Redesigning a minibinder against ribosomal protein uL22

The target is large ribosomal subunit protein uL22 from Myxococcia.

Target sequence: MTEQKKPKREKAKAEARKQARQDGPVTARLQAARISARKVRVLADVVRGMPVGEAITVLSFQQRAGAPLLQRVLHSAVANADQRKLDIDQLVVADVQIDKAGVMRRHLPRAHGRATPIRKQLAHITVKLAAPAAE

Starting minibinder: SDEDEEIRVYIEILLFYKKKGDEEMFEYWFRRLKRFFKRRRERRGGEDEEEDKEILKGILNHN

In silico complex, binder last:
Amino acid sequence: MTEQKKPKREKAKAEARKQARQDGPVTARLQAARISARKVRVLADVVRGMPVGEAITVLSFQQRAGAPLLQRVLHSAVANADQRKLDIDQLVVADVQIDKAGVMRRHLPRAHGRATPIRKQLAHITVKLAAPAAE
Amino acid sequence: SDEDEEIRVYIEILLFYKKKGDEEMFEYWFRRLKRFFKRRRERRGGEDEEEDKEILKGILNHN
């Protein structure tokens, strides 16, 4: 009659907390992508607000280096949405956030007689999918 | 500039849908470009209005 009982209330509270975490926008990230934030931001601005399927489609036409990276994040977001059992056809790219993630500096052993620093810009790409705003 | 590159992305998408004959998606992207130009004019005080009109005209007249 004791401690071994799991109160029904505690299980319901755990389910409510789990549900609340899953009610927000669907998010996916690509950290420290090997591209400058500037290059990705151009594409992010074009696709922001559009249905996620169309965003993926138009990025497939682009020859720009950021396009496959942004597509990869969008596909990850779609997979997360699918895992939540959301209808992908109802989702838009609600936000795309691009942050500088620093630079990758390489110090190479000197075989050439000089150390030219190679600075590879990195970016964090964050995508949020959500239903379009109600009118 | 970054805005010029964004305009190029819009143009590429618009011409793709025009060649495809997808009028619905062409109109969708045409509205997005016009909205982009409106925001750009607000930031720059209307300085680019003639350029914006020439770009839109070029898209409509493209073969």

All structures and binding outcomes here are computed, and none has been checked by experiment.

The first design changes the binder's Asp2 to Pro, with little predicted effect on binding. At the start of helix 1, Asp2 lies against the target's Arg38 and forms a salt bridge with it, whereas proline only grazes target Val42. That bridge may be worth little, or proline's ease in the first turn of a helix may offset its loss. The starting sequence remains the running best.

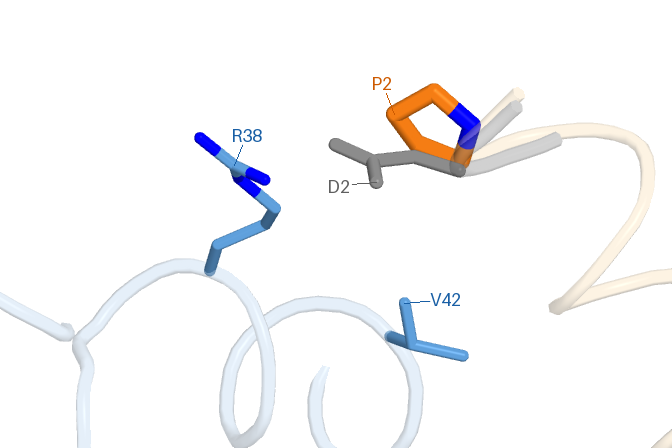
Asp2 to Pro near target Arg38 and Val42, with the old side chain in gray, the new one in orange and target residues in blue. Only one of the repeated predictions is pictured each time, with dashes for its possible hydrogen bonds; the text goes by what most predictions agree on, which may be fewer bonds.

Glu6 to Val, also in helix 1, is predicted to strengthen binding. The glutamate rests on target Val46, but it also brings its negative charge close to target Asp45. Valine removes that charge and settles against target Val42, so the gain plausibly comes from trading a repulsion for a nonpolar contact. This design becomes the running best.

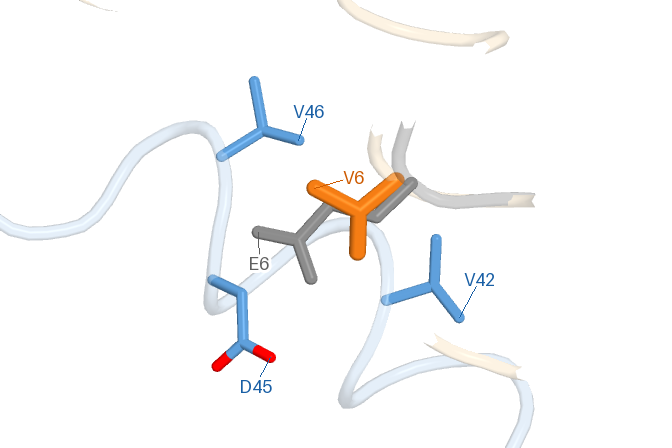
Glu6 to Val, with target Val42, Asp45 and Val46.

Next door, Glu5 to Tyr is predicted to weaken binding sharply. Glu5 lies across target Val42 and pairs with target Arg64. A bulky, neutral ring cannot form that salt bridge, but the complex is now modelled too uncertainly to say whether charge or size is the trouble. The edit is dropped.

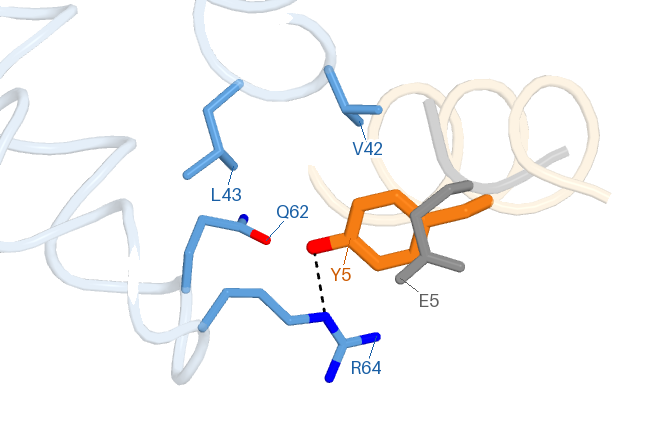
Glu5 to Tyr, with target Val42, Leu43, Gln62 and Arg64.

Three edits then come together: Trp29 to Asn and Arg32 to Met in helix 2, and Lys53 to Glu in helix 3. The combination is predicted to weaken binding. Trp29 covers the target's Val46, Met50, Glu54 and Val58 and hydrogen bonds to Glu54, and asparagine keeps only the hydrogen bond. Arg32 hydrogen bonds to the target backbone at Val46 and Arg48, while methionine finds no lasting contact. Position 53 stays off the target with either residue. This design alone cannot apportion the loss, and none of its edits is kept.

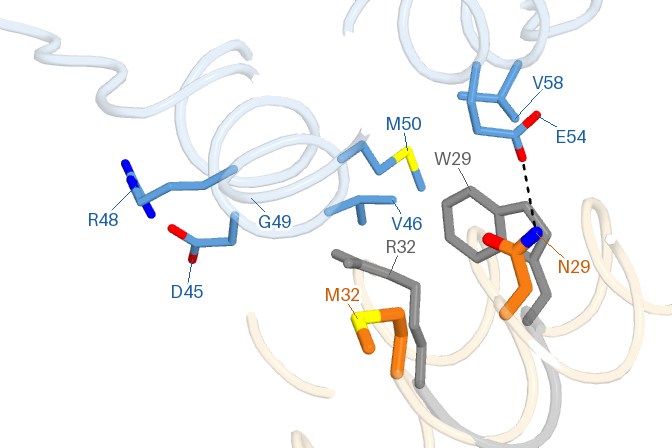
Trp29 to Asn and Arg32 to Met, with target Asp45, Val46, Arg48, Gly49, Met50, Glu54 and Val58.

With Trp29 to Arg, binding is predicted to weaken greatly. Arginine could in principle pair with target Glu54, but it also puts a long, charged side chain where the indole meets two valines and a methionine on the target. That mismatch is only a possible explanation, since no reliable bound arrangement emerges. The running best keeps its tryptophan.

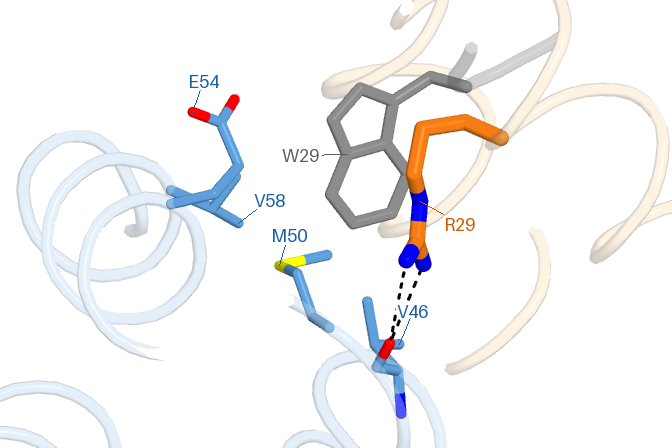
Trp29 to Arg, with target Val46, Met50, Glu54 and Val58.

Met25 to Lys, a turn earlier in helix 2, leaves predicted binding about where it was. Both side chains lie against target Glu54, and lysine adds a salt bridge to it. An exposed ion pair often gains little over the same charges in water, which may be why the extra interaction does not tell. The edit is not adopted.

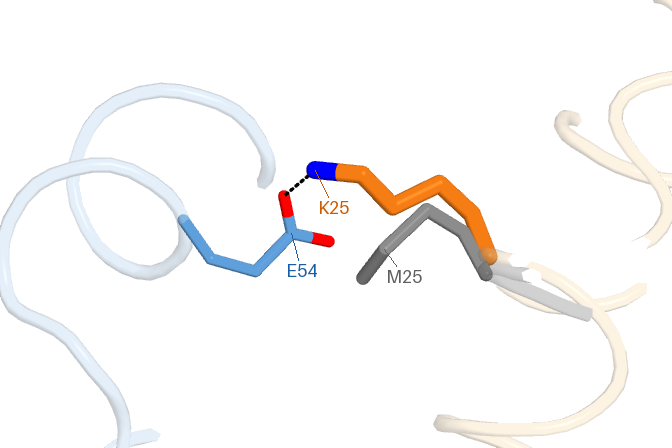
Met25 to Lys beside target Glu54.

Back in helix 1, Glu12 to Lys is predicted to weaken binding severely. Glu12 is the binder's second salt bridge partner for target Arg64, and reversing its charge would turn attraction into repulsion. That is the likely cause, although the new complex has no trustworthy placement from which to read contacts. Glu12 stays.

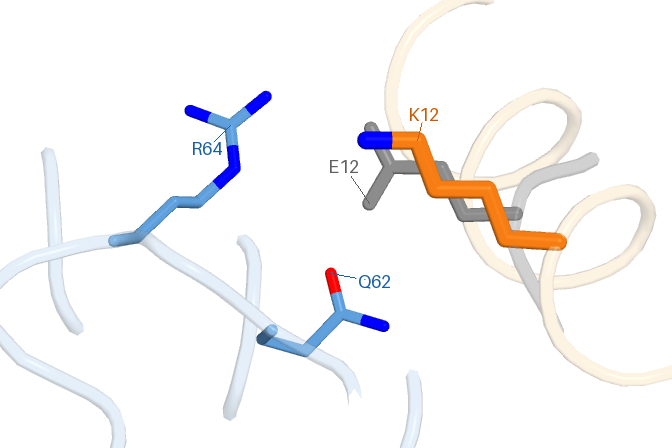
Glu12 to Lys, with target Gln62 and Arg64.

The next design makes Trp29 to Asn by itself, and it is predicted to strengthen binding greatly. Asparagine gives up the indole's packing on target Val46, Met50 and Val58 and retains the hydrogen bond to target Glu54. The contacts alone do not explain the gain. Perhaps a compact, neutral donor lets the helices seat better than either tryptophan or arginine allows. This becomes the running best. It also shows that the earlier triple edit suffered from its other two changes, with Arg32 to Met the likelier cause because it removed bonds to the target.

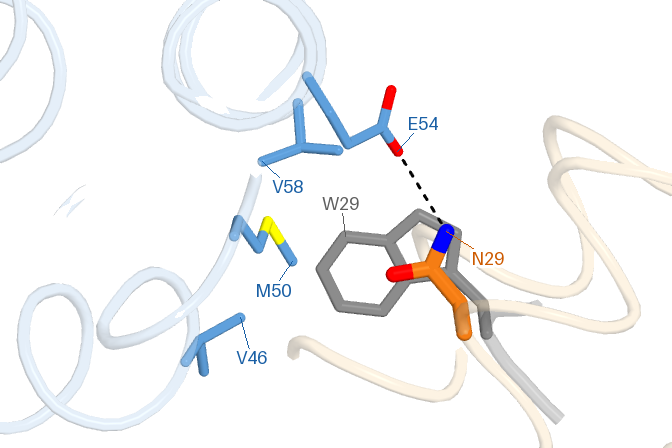
Trp29 to Asn, with target Val46, Met50, Glu54 and Val58.

Lys57 to Glu makes no appreciable difference to predicted binding. Neither residue at this helix 3 position holds a contact with the target, which probably explains why a full charge reversal is tolerated. The running best is unchanged.

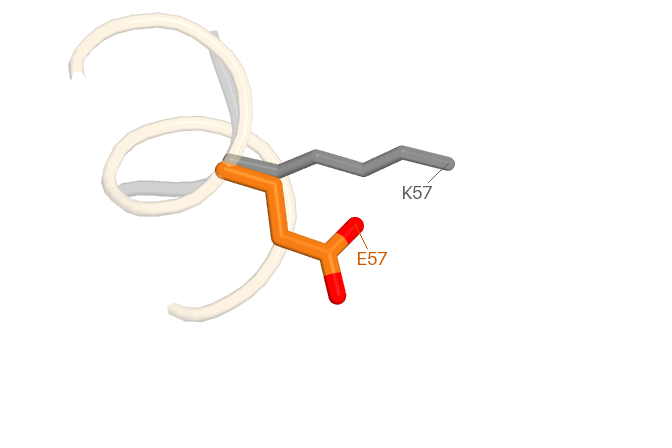
Lys57 to Glu, with no target residue close enough to draw.

For Asn63 to Gln, the prediction is essentially unchanged binding. This is the binder's last residue, in a loop, and neither amide engages the target. The edit is left behind.

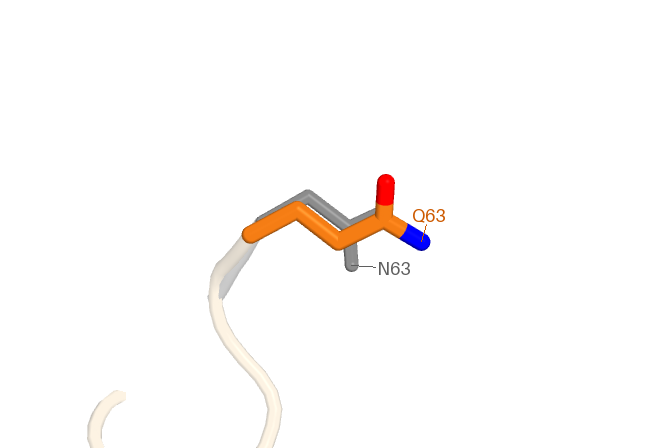
Asn63 to Gln, with no target residue within drawing range.

Arg8 to Gln and Phe16 to Glu in helix 1, combined with Met25 to Lys in helix 2, are predicted to strengthen binding. Position 8 only brushes target Arg64 before and after, though glutamine removes a positive charge from its neighborhood. Glu16 lies against target Phe61, as the phenylalanine did. Met25 hardly reaches target Glu54 in the running best, while Lys25 packs against it and forms a salt bridge. Elsewhere, the binder's Tyr17 gains contact with target Val58 and Phe61, and its Lys20 with Phe61, suggesting that this end of helix 1 sits more snugly. No single edit can take the credit, particularly as Lys25 alone made little difference while Trp29 was present. All three pass into the new running best.

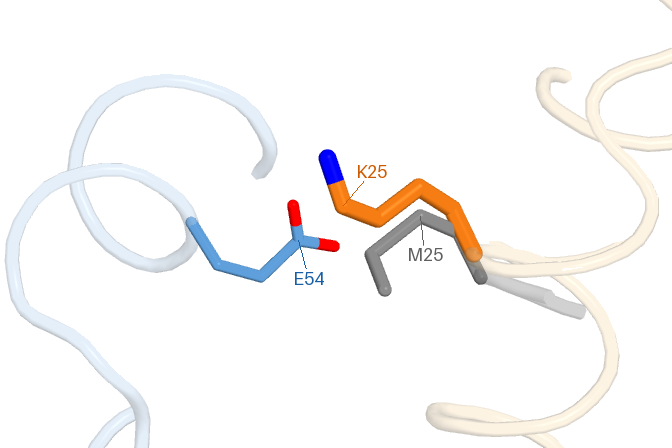
Met25 to Lys, one of this design's three edits, with target Glu54.

Asn63 to Gln returns on this background, and predicted binding holds steady. The end of the binder still makes no persistent contact with the target, so Asn63 is retained.

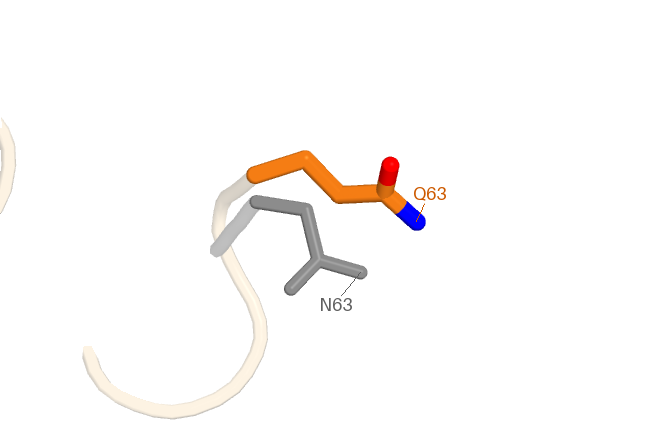
Asn63 to Gln on the updated binder, with no target residue near enough to show.

Changing Glu24 to Leu has little effect on predicted binding. Although it adjoins Lys25 in helix 2, this position does not engage the target with either side chain, so the added hydrophobic surface has no partner there. The edit is not carried forward.

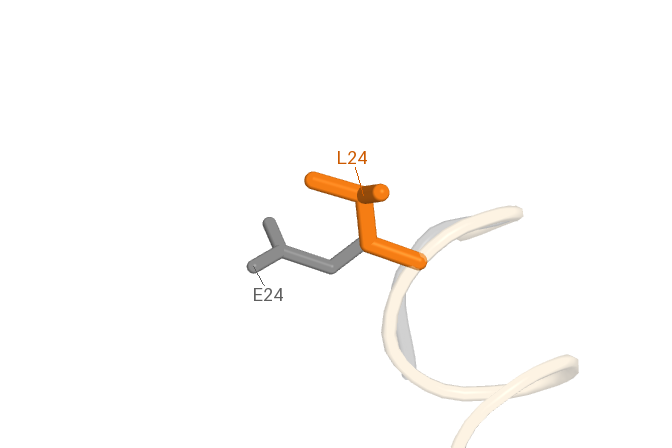
Glu24 to Leu, with no target residue close enough to appear.

Glu5 to Gln, Tyr17 to Trp and Lys20 to Gly, all in helix 1, together leave predicted binding much the same. Gln5 stays on target Val42 and replaces the salt bridge to target Arg64 with a hydrogen bond. Trp17 preserves the hydrogen bond to target Glu54 and the packing on Val58 and Phe61, while its other packing contact shifts from Glu54 to Thr57. Gly20 loses touch with target Phe61, as does the binder's Ile13. The main polar links survive, which may explain the tolerance, though gains and losses could also be cancelling. The running best stands.

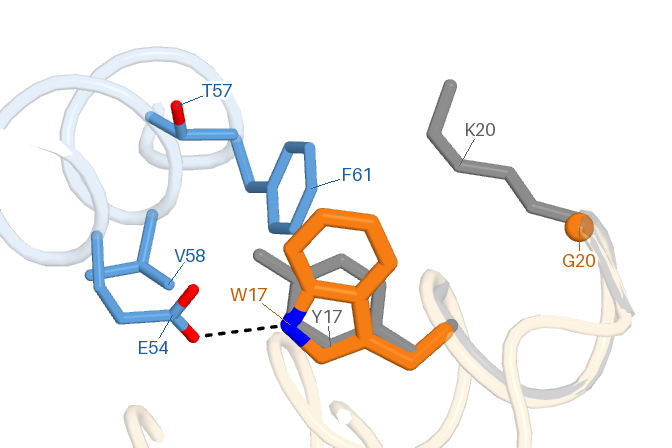
Tyr17 to Trp and Lys20 to Gly, with target Glu54, Thr57, Val58 and Phe61.

A design carrying Glu5 to Asp, Glu16 to Gln and Arg32 to Tyr is predicted to weaken binding markedly. Asp5 keeps the charge and the contact with target Val42 but loses the bridge to target Arg64, presumably because it is one methylene shorter. Gln16 still rests on target Phe61. Tyr32 keeps the arginine's packing on target Met50 but not its hydrogen bonds to the backbone of Val46 and Arg48, and the binder's Lys25 stops packing on target Glu54. The lost polar links are the natural suspects, though their shares cannot be separated. The design is set aside.

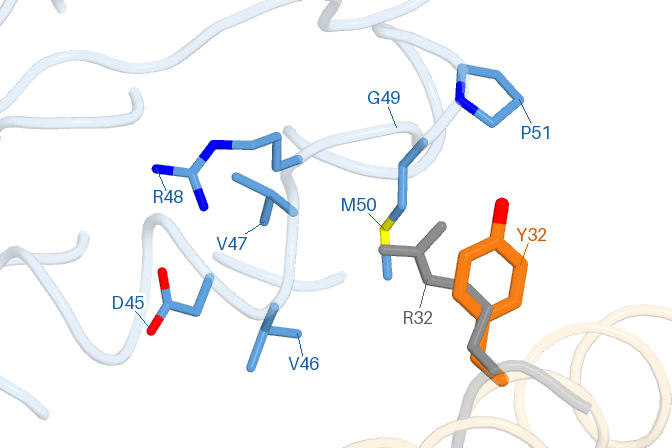
Arg32 to Tyr, with target Asp45, Val46, Val47, Arg48, Gly49, Met50 and Pro51.

Glu5 to Lys, Tyr17 to Met and Lys25 to Arg are together predicted to weaken binding substantially. Lys5 still touches target Val42, but it forfeits the Arg64 bridge and brings a positive charge near target Arg38. Met17 keeps only the contact with target Phe61, losing Val58 and Glu54, hydrogen bond included, and the binder's Ile13 comes off Phe61. Arg25 maintains the bridge to target Glu54 and also reaches Thr57, so the other two edits seem likelier to be responsible. None is kept.

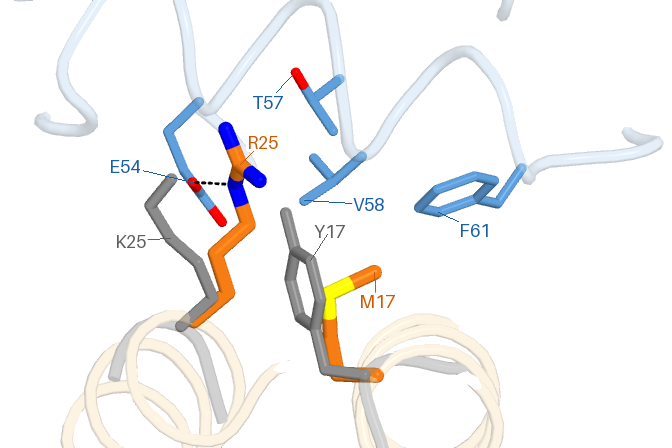
Tyr17 to Met and Lys25 to Arg, with target Glu54, Thr57, Val58 and Phe61.

The best design overall carries Glu6 to Val, Arg8 to Gln, Phe16 to Glu, Met25 to Lys and Trp29 to Asn. Its interface is modelled with confidence, and it is predicted to bind far more strongly than the starting minibinder.

Final minibinder: SDEDEVIQVYIEILLEYKKKGDEEKFEYNFRRLKRFFKRRRERRGGEDEEEDKEILKGILNHN

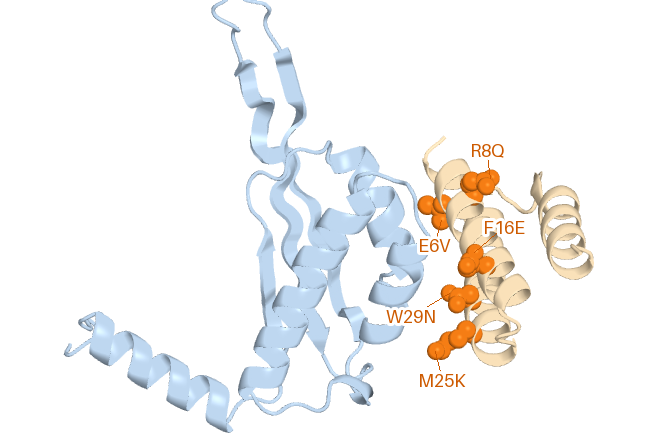
The final complex, with the target in pale blue, the binder in pale orange and the side chains that differ from the start as orange spheres.

For this target, the predictions favor a nonpolar strip on binder helix 1 held in place by polar links. Val6, Val9, Tyr10 and Ile13 cover the target's Val42, Leu43, Val46, Val58 and Phe61, with valine preferred at position 6 to an acid near target Asp45. Target Arg64 is well served by glutamates at binder positions 5 and 12. Glutamine at 5 is tolerated in combination, but designs with Tyr, Asp or Lys there, or Lys at 12, fare badly.

Around target Glu54, the predictions favor an aromatic hydrogen bond donor at binder position 17 and a small, neutral asparagine at 29 rather than tryptophan or arginine. Lys25 supplies a salt bridge there, though it helps only as part of a group of edits with Gln8 and Glu16. Arg32 appears worth keeping for its bonds to the target backbone, since both designs that replace it are predicted to bind more weakly. The edits tried at binder positions 2, 24, 57 and 63 offer little either way.